# Substitutions in an antibody Fv directed at KhpA

The target was the bacterial RNA-binding protein KhpA: MPRSSDLKGLLEFVVKSLVEEPEKVSMNLAEQEKGLVFELRVSEKDRGRIIGKQGKTIKAIRRVLSAAGSGSGKRIFLELVE

The starting antibody Fv, numbered sequentially along each chain, was: VH: QVQLVQSGAEVKKPGSSVKVSCKASGGSINIQAVSWVRQAPGQGLEWMGWIVPLMEQSNYAQKFQGRVIITADESSNTAYMELNSLKSEDTAVYYCAKAGDLGGDYVSFFGDGAWPIWGQGTMVTVSS VL: DIVLTQTPLSLPVSLGDQASISCRSSQSLVLFNGNTYLHWYLQKPGQSPKLLIYKVSNRASGVPDRFSGSGSGTDFTLKISRVEAEDLGVYFCSQFNYVQPITFGAGTKLELK

Predicted complex (target, then binder):
Amino acid sequence: MPRSSDLKGLLEFVVKSLVEEPEKVSMNLAEQEKGLVFELRVSEKDRGRIIGKQGKTIKAIRRVLSAAGSGSGKRIFLELVE
Amino acid sequence: QVQLVQSGAEVKKPGSSVKVSCKASGGSINIQAVSWVRQAPGQGLEWMGWIVPLMEQSNYAQKFQGRVIITADESSNTAYMELNSLKSEDTAVYYCAKAGDLGGDYVSFFGDGAWPIWGQGTMVTVSS
Amino acid sequence: DIVLTQTPLSLPVSLGDQASISCRSSQSLVLFNGNTYLHWYLQKPGQSPKLLIYKVSNRASGVPDRFSGSGSGTDFTLKISRVEAEDLGVYFCSQFNYVQPITFGAGTKLELK
């Protein structure tokens, strides 16, 4: 079973591959009884890159996280924060 | 300025379904959460669920799980709420409400769960 | 579910009075990120709700500075320093937690004596 720390590392790796300023990428992860909440921070210039055309990129990111965490029994919530 | 315009009032029989539309203008429906809230006559506000269309992620209040379906269509810039197996207790005004810009061009998927933008409401009456 | 208890349920006032409305939560609303997503809405008769205050104390765009919000943890207050006729209606608090259902208080009706 993947741990939440493994999912955080996966998200960091994927996001840092997509952005111009990987050094400004950070995230917080909270594990709650029925949910995993990821707060992703990227530079202002990279927000559009993370979302992608018609949301295709952020949708793909969430789908990868959900698939990787499917054994946890918890729902994945992803927020892009300031 | 984003505006939300909802479909018109409906009168329904018990056991039937209703699908209320919520069309956005002046901005995209896709990026931020759209919630559905109902208010029975003389009563308070009751959250039914939300969708973040961009991420294809929805969440429903347990009371409505299995009866409510919340969807969005990017091409028509419209969110929908379908409530099945209607009962007389479902008589209410149904509102759509949207997260939005609270003080700038910031893009947040959930908007801190605050809704500056509301549709005008749709009265659904369930009677035999 | 997180229960929000508003008091009073009815608040009769004269114009120019100070008004104070309480919202108490069944559990702490401080999230893992340090934020508290406690919001206030006003619903005037025949209208949709209107956002007044978000995240405890931030006024929404166009909301007069006579409205202020405060509180922390489980106890929150909305104050109106000088009630005007346009302030009459029903006030609702609400809370957001990514995981748990969004909930509202039962409402406080601000009305003329």
């Amino acid at each position: 079973m993947p741990r939440s720390s493994d999912l955080k590392g996966l998200l960091e790796f994927v996001v840092k591959s997509l952005v111009e300023e990987p050094e400004k990428v950070s995230m917080n992860l909270a594990e709650q009884e029925k949910g995993l909440v990821f707060e992703l921070r990227v530079s202002e210039k990279d927000r559009g890159r993370i979302i992608g055309k018609q949301g295709k990129t952020i949708k793909a990111i969430r789908r990868v996280l959900s698939a990787a965490g499917s054994g946890s029994g918890k729902r994945i919530f992803l927020e892009l924060v300031e | 300025q984003v505006q939300l315009v909802q479909s018109g009032a409906e009168v329904k029989k018990p056991g039937s379904s209703v699908k209320v539309s919520c069309k956005a203008s002046g901005g995209s429906i896709n990026i931020q959460a759209v919630s559905w809230v109902r208010q029975a006559p003389g009563q308070g506000l009751e959250w039914m669920g939300w969708i973040v269309p961009l991420m294809e992620q929805s969440n429903y209040a347990q009371k409505f799980q299995g009866r409510v379906i919340i969807t969005a269509d990017e091409s028509s810039n419209t969110a929908y709420m379908e409530l099945n197996s209607l009962k007389s207790e479902d008589t209410a005004v149904y509102y759509c409400a949207k997260a939005g810009d609270l003080g700038g061009d910031y893009v947040s998927f959930f908007g801190d769960g605050a809704w500056p933008i509301w549709g005008q409401g749709t009265m659904v009456t369930v009677s035999s | 579910d997180i229960v929000l208890t508003q008091t009073p349920l009815s608040l009769p006032v004269s114009l120019g009075d100070q008004a104070s409305i309480s919202c108490r939560s069944s559990q702490s609303l401080v999230l893992f990120n340090g934020n508290t997503y406690l919001h206030w809405y006003l619903q005037k008769p025949g209208q949709s709700p209107k956002l007044l205050i978000y995240k405890v104390s931030n006024r929404a765009s166009g909301v007069p500075d006579r409205f202020s919000g405060s509180g922390s943890g489980t106890d929150f207050t909305l104050k109106i320093s000088r009630v005007e006729a346009e302030d009459l209606g029903v006030y609702f608090c609400s809370q957001f937690n990514y995981v748990q259902p969004i909930t509202f208080g039962a409402g406080t009706k601000l009305e003329l004596k």

All structures and binding effects described here were predicted by computation, and none was measured experimentally.

## Light p.Val99Ile

Light p.Val99Ile was predicted to be harmless relative to the starting design, which served as the reference. In CDR-L3, Val99 lay against the target's Gln32, Lys34, Gly35 and Phe77. Isoleucine, also branched and hydrophobic, preserved these contacts and reached target Val37 as well. The extra carbon apparently fitted without adding much, and valine was retained.

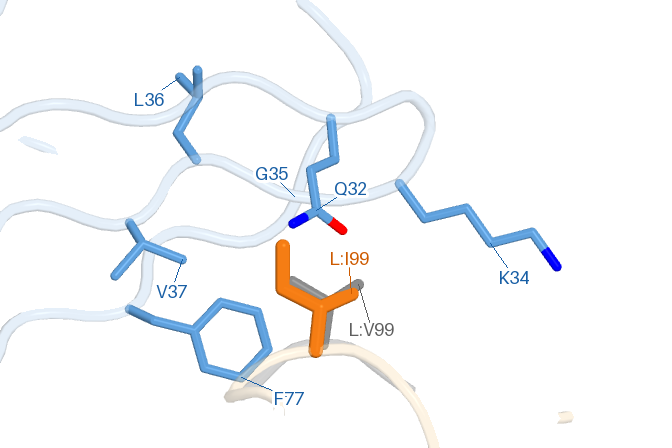
Light p.Val99Ile, with the old side chain in gray, the new one in orange and target residues, including Gln32, Val37 and Phe77, in blue. In every panel, a dashed line is a polar contact in that particular model; the text counts only contacts that most of the models share.

## Heavy p.Asn59Gln

Predicted affinity was essentially unchanged by heavy p.Asn59Gln, in CDR-H2. Asparagine formed a hydrogen bond with target Arg75, whereas the longer glutamine rested against that residue instead. Either interaction seemed to serve, and the reference stayed as it was.

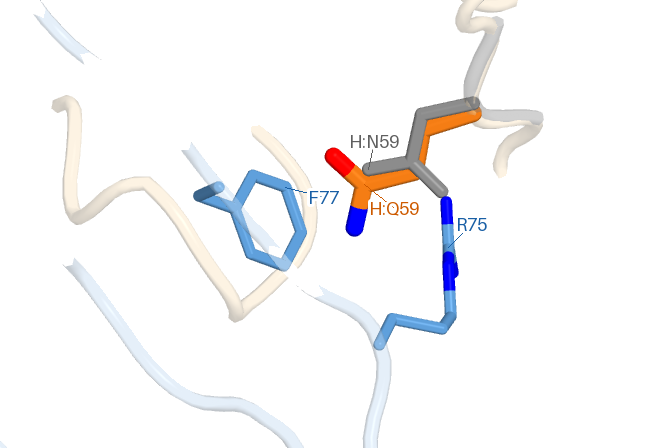
Heavy p.Asn59Gln beside target Arg75 and Phe77.

## Heavy p.Leu54Ile

The heavy p.Leu54Ile mutant was expected to be a stronger binder and became the reference. This CDR-H2 residue had touched target Gly55 and Ile58; as isoleucine, it touched the loop residues Gln54 and Gly55. Elsewhere, light Tyr98 lost contact with target Phe77. Branching closer to the backbone may have suited the target loop, although the contacts alone did not explain the gain.

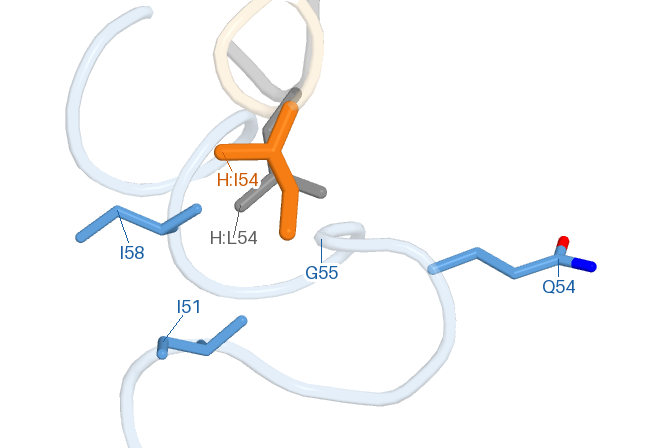
Heavy p.Leu54Ile with target Ile51, Gln54, Gly55 and Ile58.

## Light p.Tyr98Lys

Light p.Tyr98Lys was predicted to be very harmful and was discarded. In the reference, this CDR-L3 tyrosine lay across target Val37 and Glu79 and formed a hydrogen bond with Glu39. The mutant could not be placed on the target with confidence. Although lysine complements glutamates in charge, its flexible chain probably could not replace a rigid ring bearing a hydroxyl.

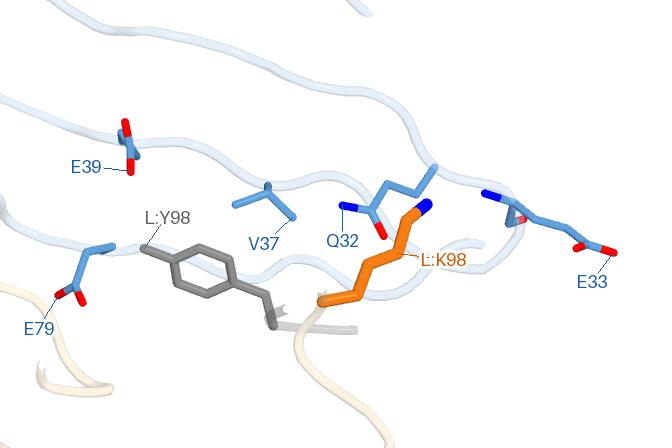
Light p.Tyr98Lys superimposed on the reference pose, near target Val37, Glu39 and Glu79.

## Heavy p.Tyr106Trp

With heavy p.Tyr106Trp, predicted affinity decreased sharply, so tyrosine was kept. This CDR-H3 residue had rested against Glu82, at the end of the target chain, and no reliable complex emerged with tryptophan. The larger ring system, which lacks a hydroxyl, may have been ill suited to these polar surroundings.

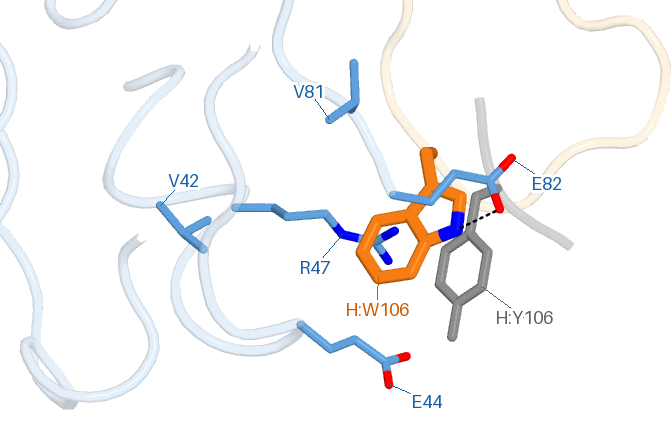
Heavy p.Tyr106Trp among target Glu44, Arg47, Val81 and Glu82.

## Light p.Tyr98Phe

Light p.Tyr98Phe gave a mutant expected to be a much weaker binder, and it was rejected. Phenylalanine retained the ring that had covered target Val37 and Glu79 but lacked the hydroxyl for bonding to Glu39, and its binding mode was uncertain. Together with the lysine result, this suggested that neither a ring nor a hydrogen-bond donor sufficed alone.

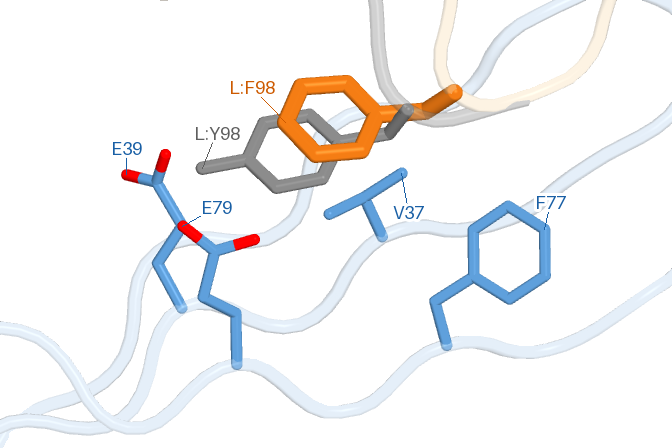
Light p.Tyr98Phe with target Val37, Glu39, Phe77 and Glu79.

## Heavy p.Phe109His

Heavy p.Phe109His, in CDR-H3, was predicted to be severely harmful and was not adopted. Phe109 had nestled against target Ile51, Ile58, Glu79 and Leu80, with a backbone hydrogen bond to Glu79. Histidine yielded no dependable pose. Its smaller, more polar ring was presumably a poor partner for this largely aliphatic patch between helix and strand.

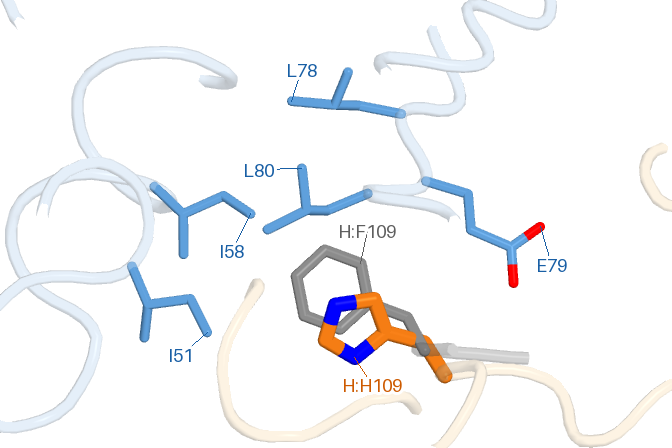
Heavy p.Phe109His with target Ile51, Ile58, Glu79 and Leu80.

## Heavy p.Gly111Glu

Predicted affinity decreased greatly with heavy p.Gly111Glu, and glycine remained. This CDR-H3 residue had only grazed target Glu79, yet the mutant had no well-defined placement. A new carboxylate could have repelled Glu79, or the loop may have needed the backbone freedom of glycine; the mutant did not distinguish these possibilities.

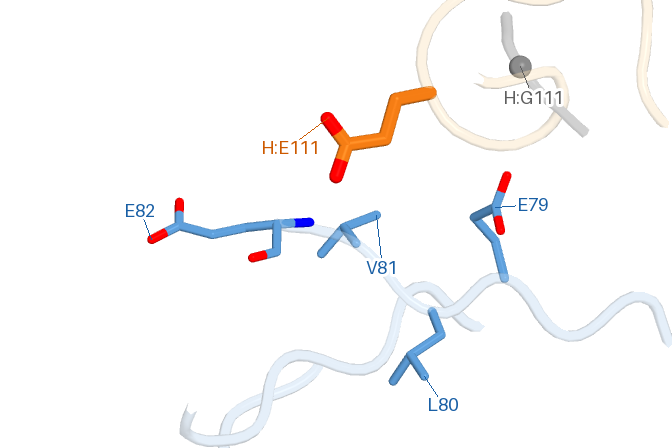
Heavy p.Gly111Glu overlaid on the reference pose, beside target Glu79 to Glu82.

## Heavy p.Ser108Asp

The heavy p.Ser108Asp mutant was expected to be a far weaker binder and was set aside. Ser108, in CDR-H3, made only marginal contact with target Glu79 and Leu80, but aspartate left the complex unresolved. As at heavy position 111, negative charge close to an acidic target strand was a plausible cause.

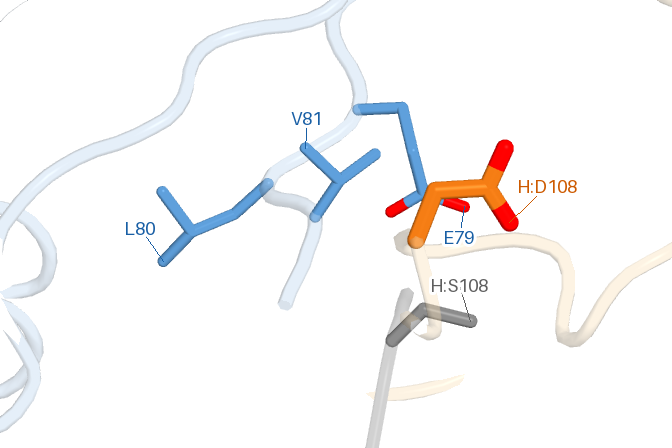
Heavy p.Ser108Asp superimposed on the reference pose, near target Glu79, Leu80 and Val81.

## Light p.Phe32Trp

Light p.Phe32Trp was predicted to be highly harmful, leaving the reference unchanged. From CDR-L1, Phe32 covered the target strand residues Asn28, Ala30, Val37 and Glu39. No trustworthy arrangement was obtained with tryptophan, whose fused rings may have been too bulky to settle against this surface.

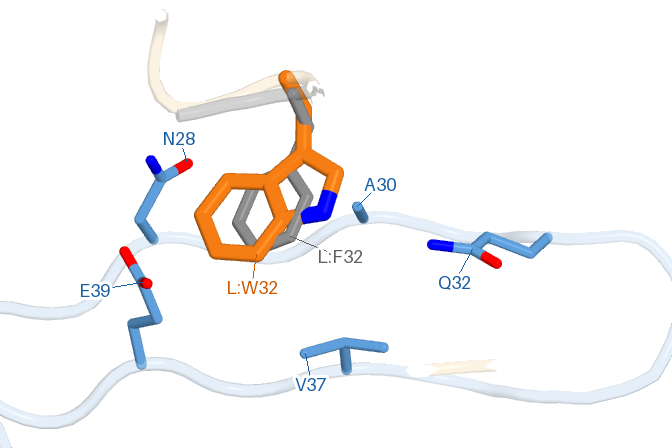
Light p.Phe32Trp laid onto the reference pose, with target Asn28, Ala30, Val37 and Glu39.

## Heavy p.Tyr106Leu

Heavy p.Tyr106Leu caused a large decrease in predicted affinity and was dropped. Tyrosine had contacted target Glu82, whereas the leucine mutant could not be positioned reliably. Since larger and smaller replacements both fared badly, excess bulk could not be the whole explanation. The shape or hydroxyl of tyrosine probably mattered in this charged region.

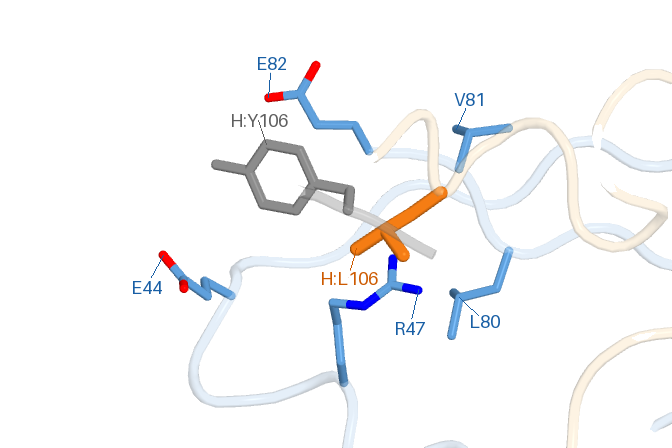
Heavy p.Tyr106Leu overlaid on the reference pose, near target Glu44, Arg47 and Glu82.

## Light p.Val99Ser

A much weaker binder was expected from light p.Val99Ser, so valine was again retained. Its contacts with target Gln32, Lys34, Gly35 and Phe77 gave way to an uncertain pose. Isoleucine had been tolerated, which suggested that the site needed a nonpolar bulk that the small, polar serine could not supply.

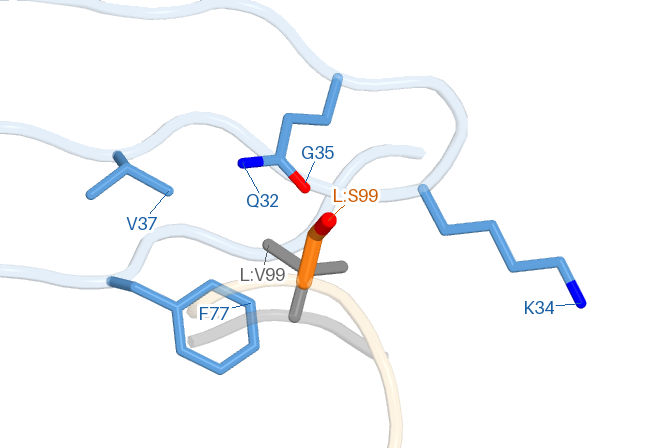
Light p.Val99Ser superimposed on the reference pose, with target Gln32, Lys34, Gly35 and Phe77.

## Heavy p.Asp105Lys

Heavy p.Asp105Lys was predicted to be helpful and joined heavy p.Leu54Ile in the reference. Asp105, in CDR-H3, had no persistent contact with the target, while the lysine mutant formed a backbone hydrogen bond with target Glu82. No salt bridge appeared. Reversing the charge may instead have eased the loop's approach to target Glu44 and Glu82.

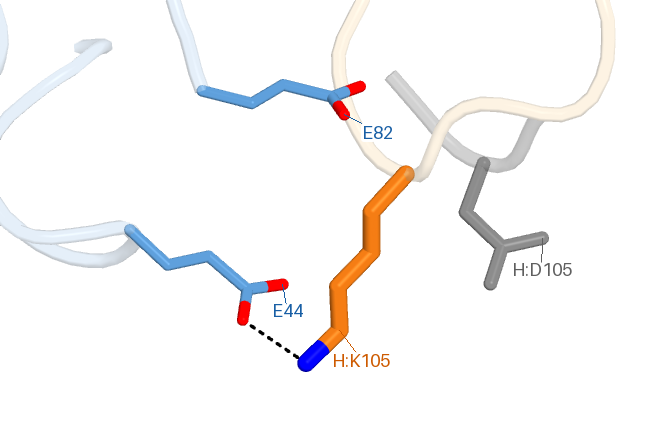
Heavy p.Asp105Lys near target Glu44 and Glu82.

## Light p.Asn97Phe

Predicted affinity decreased with light p.Asn97Phe, which was not carried forward. This CDR-L3 asparagine had just brushed target Gln32. Phenylalanine found no stable contact, and the antibody adopted a different pose. The large hydrophobic ring may have disturbed the loop that also carried light Tyr98 and Val99.

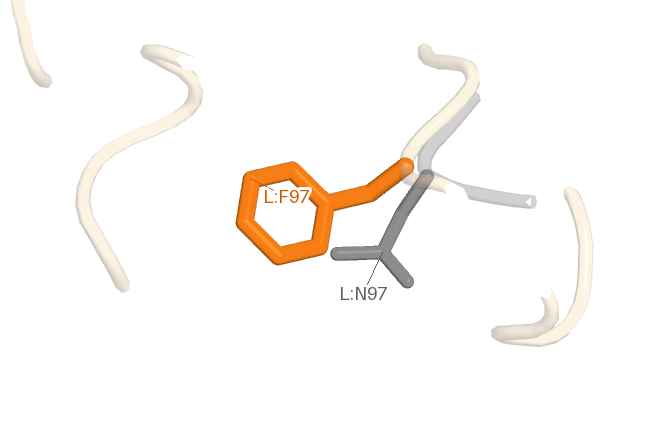
Light p.Asn97Phe, with the reference antibody laid onto the mutant pose and no target residue close enough to be drawn.

## Light p.Asn33Glu

Light p.Asn33Glu was expected to give a stronger binder and was added to the reference. In CDR-L1, Asn33 had lain against target Glu39 and formed a hydrogen bond with it, whereas glutamate made no lasting target contact. New interactions arose elsewhere: heavy Tyr106 formed a hydrogen bond with target Glu44, light Leu31 met target Ala30, and light Phe32 reached target Leu29. The benefit therefore seemed indirect, perhaps reflecting a small resettling of the interface.

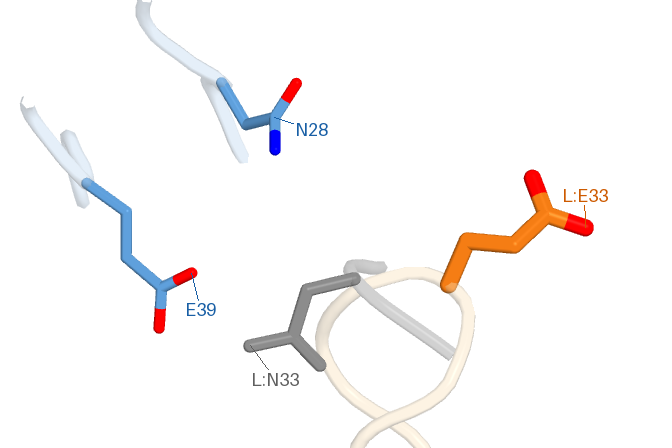
Light p.Asn33Glu beside target Asn28 and Glu39.

## Heavy p.Ser108Asp with heavy Lys105 and light Glu33

In the updated reference, heavy p.Ser108Asp was again predicted to be very harmful and was rejected. Serine now lightly touched target Arg47 as well as Glu79 and Leu80, but aspartate still produced no credible complex. Neither that arginine nor heavy Lys105 rescued it, consistent with a local intolerance of the carboxylate.

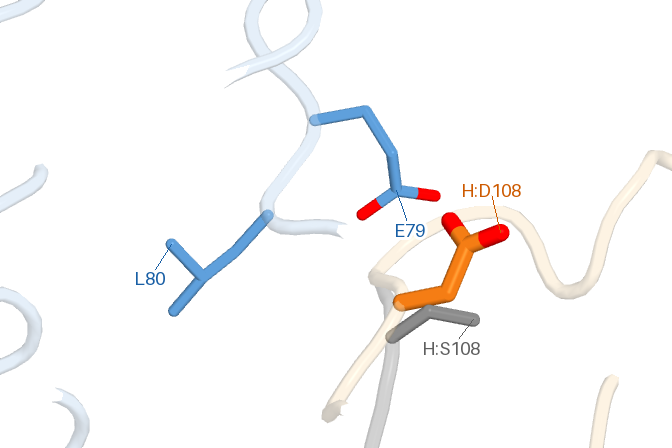
Heavy p.Ser108Asp overlaid on the reference pose, next to target Glu79 and Leu80.

## Light p.Phe32Leu

Light p.Phe32Leu was predicted to be harmless, and the reference kept phenylalanine. Leucine preserved the contacts with target Asn28, Leu29, Ala30, Val37 and Glu39, while light Glu33 gained a contact with target Asn28. Given the earlier tryptophan result, this position appeared to need a hydrophobic side chain of moderate size, though not necessarily an aromatic one.

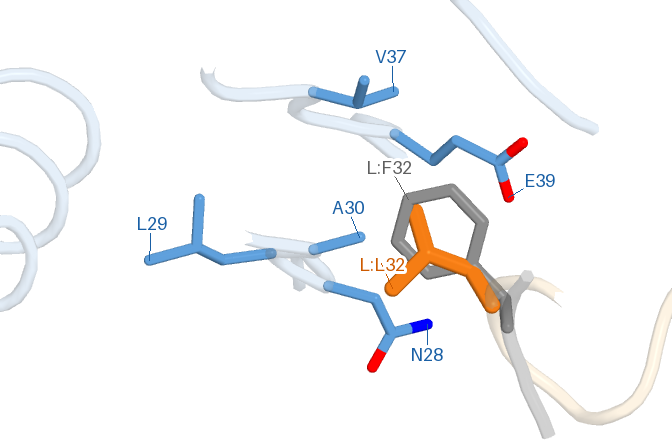
Light p.Phe32Leu with target Asn28, Leu29, Ala30, Val37 and Glu39.

## Light p.Asn97Phe with light Glu33

In this background, light p.Asn97Phe produced a large decrease in predicted affinity and was discarded. Asn97 now held target Gln32 through both backbone and side-chain hydrogen bonds. Phenylalanine again made no consistent contact, and the pose changed. The greater penalty plausibly arose because asparagine had more interactions to lose than before.

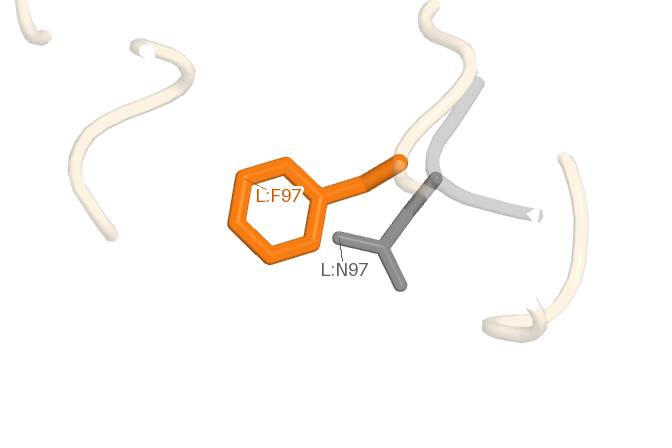
Light p.Asn97Phe, with the reference antibody placed on the mutant pose and no target residue within drawing range.

## The final design and the preferences of KhpA

The best design combined heavy p.Leu54Ile, heavy p.Asp105Lys and light p.Asn33Glu. It had a confidently modelled interface and was expected to be a far stronger binder than the starting design.

Its sequence was: VH: QVQLVQSGAEVKKPGSSVKVSCKASGGSINIQAVSWVRQAPGQGLEWMGWIVPIMEQSNYAQKFQGRVIITADESSNTAYMELNSLKSEDTAVYYCAKAGDLGGKYVSFFGDGAWPIWGQGTMVTVSS VL: DIVLTQTPLSLPVSLGDQASISCRSSQSLVLFEGNTYLHWYLQKPGQSPKLLIYKVSNRASGVPDRFSGSGSGTDFTLKISRVEAEDLGVYFCSQFNYVQPITFGAGTKLELK

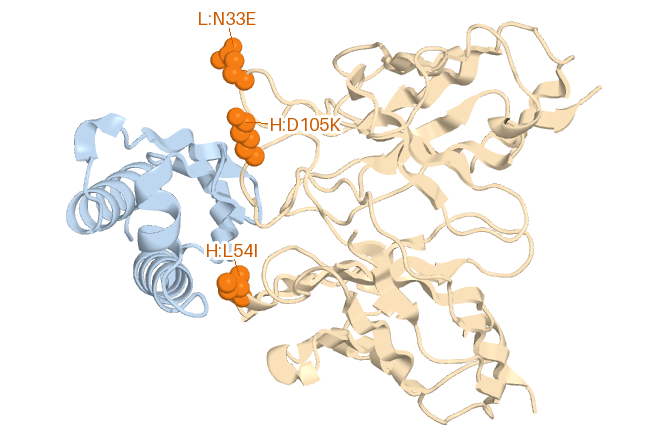
The final complex, with the target in pale blue, the antibody in pale orange and the side chains that differed from the start as orange spheres.

On the heavy chain, the predictions favored hydrophobic Phe109 against target Ile58 and Leu80, tyrosine at 106 beside target Glu44, Arg47 and Glu82, and isoleucine at 54 against the target loop. Lysine was preferred to aspartate at 105, and either amide side chain served at 59. Several modelled contacts were never tested by substitution, including heavy Trp50 on target Phe77, heavy Met55 on target Ile58 and Leu78, the salt bridges from heavy Glu56 to target Lys59 and Arg63, and the backbone hydrogen bond from heavy Phe110 to target Glu79.

On the light chain, the predictions favored covering the target strands with phenylalanine or leucine at 32 and valine or isoleucine at 99. Polar anchoring came from Tyr98, bonded to target Glu39, and Asn97, bonded to target Gln32. Glutamate was preferred at 33 despite having no steady target contact.

The predictions argued against acidic residues at heavy 108 and 111 near target Glu79, more polar replacements at heavy 109 or light 99, bulky rings in place of light Phe32 or Asn97, and replacement of heavy Tyr106 or light Tyr98. Overall, they favored well-fitted hydrophobic side chains on the target's nonpolar patches, with tyrosine hydroxyls placed to meet its glutamates.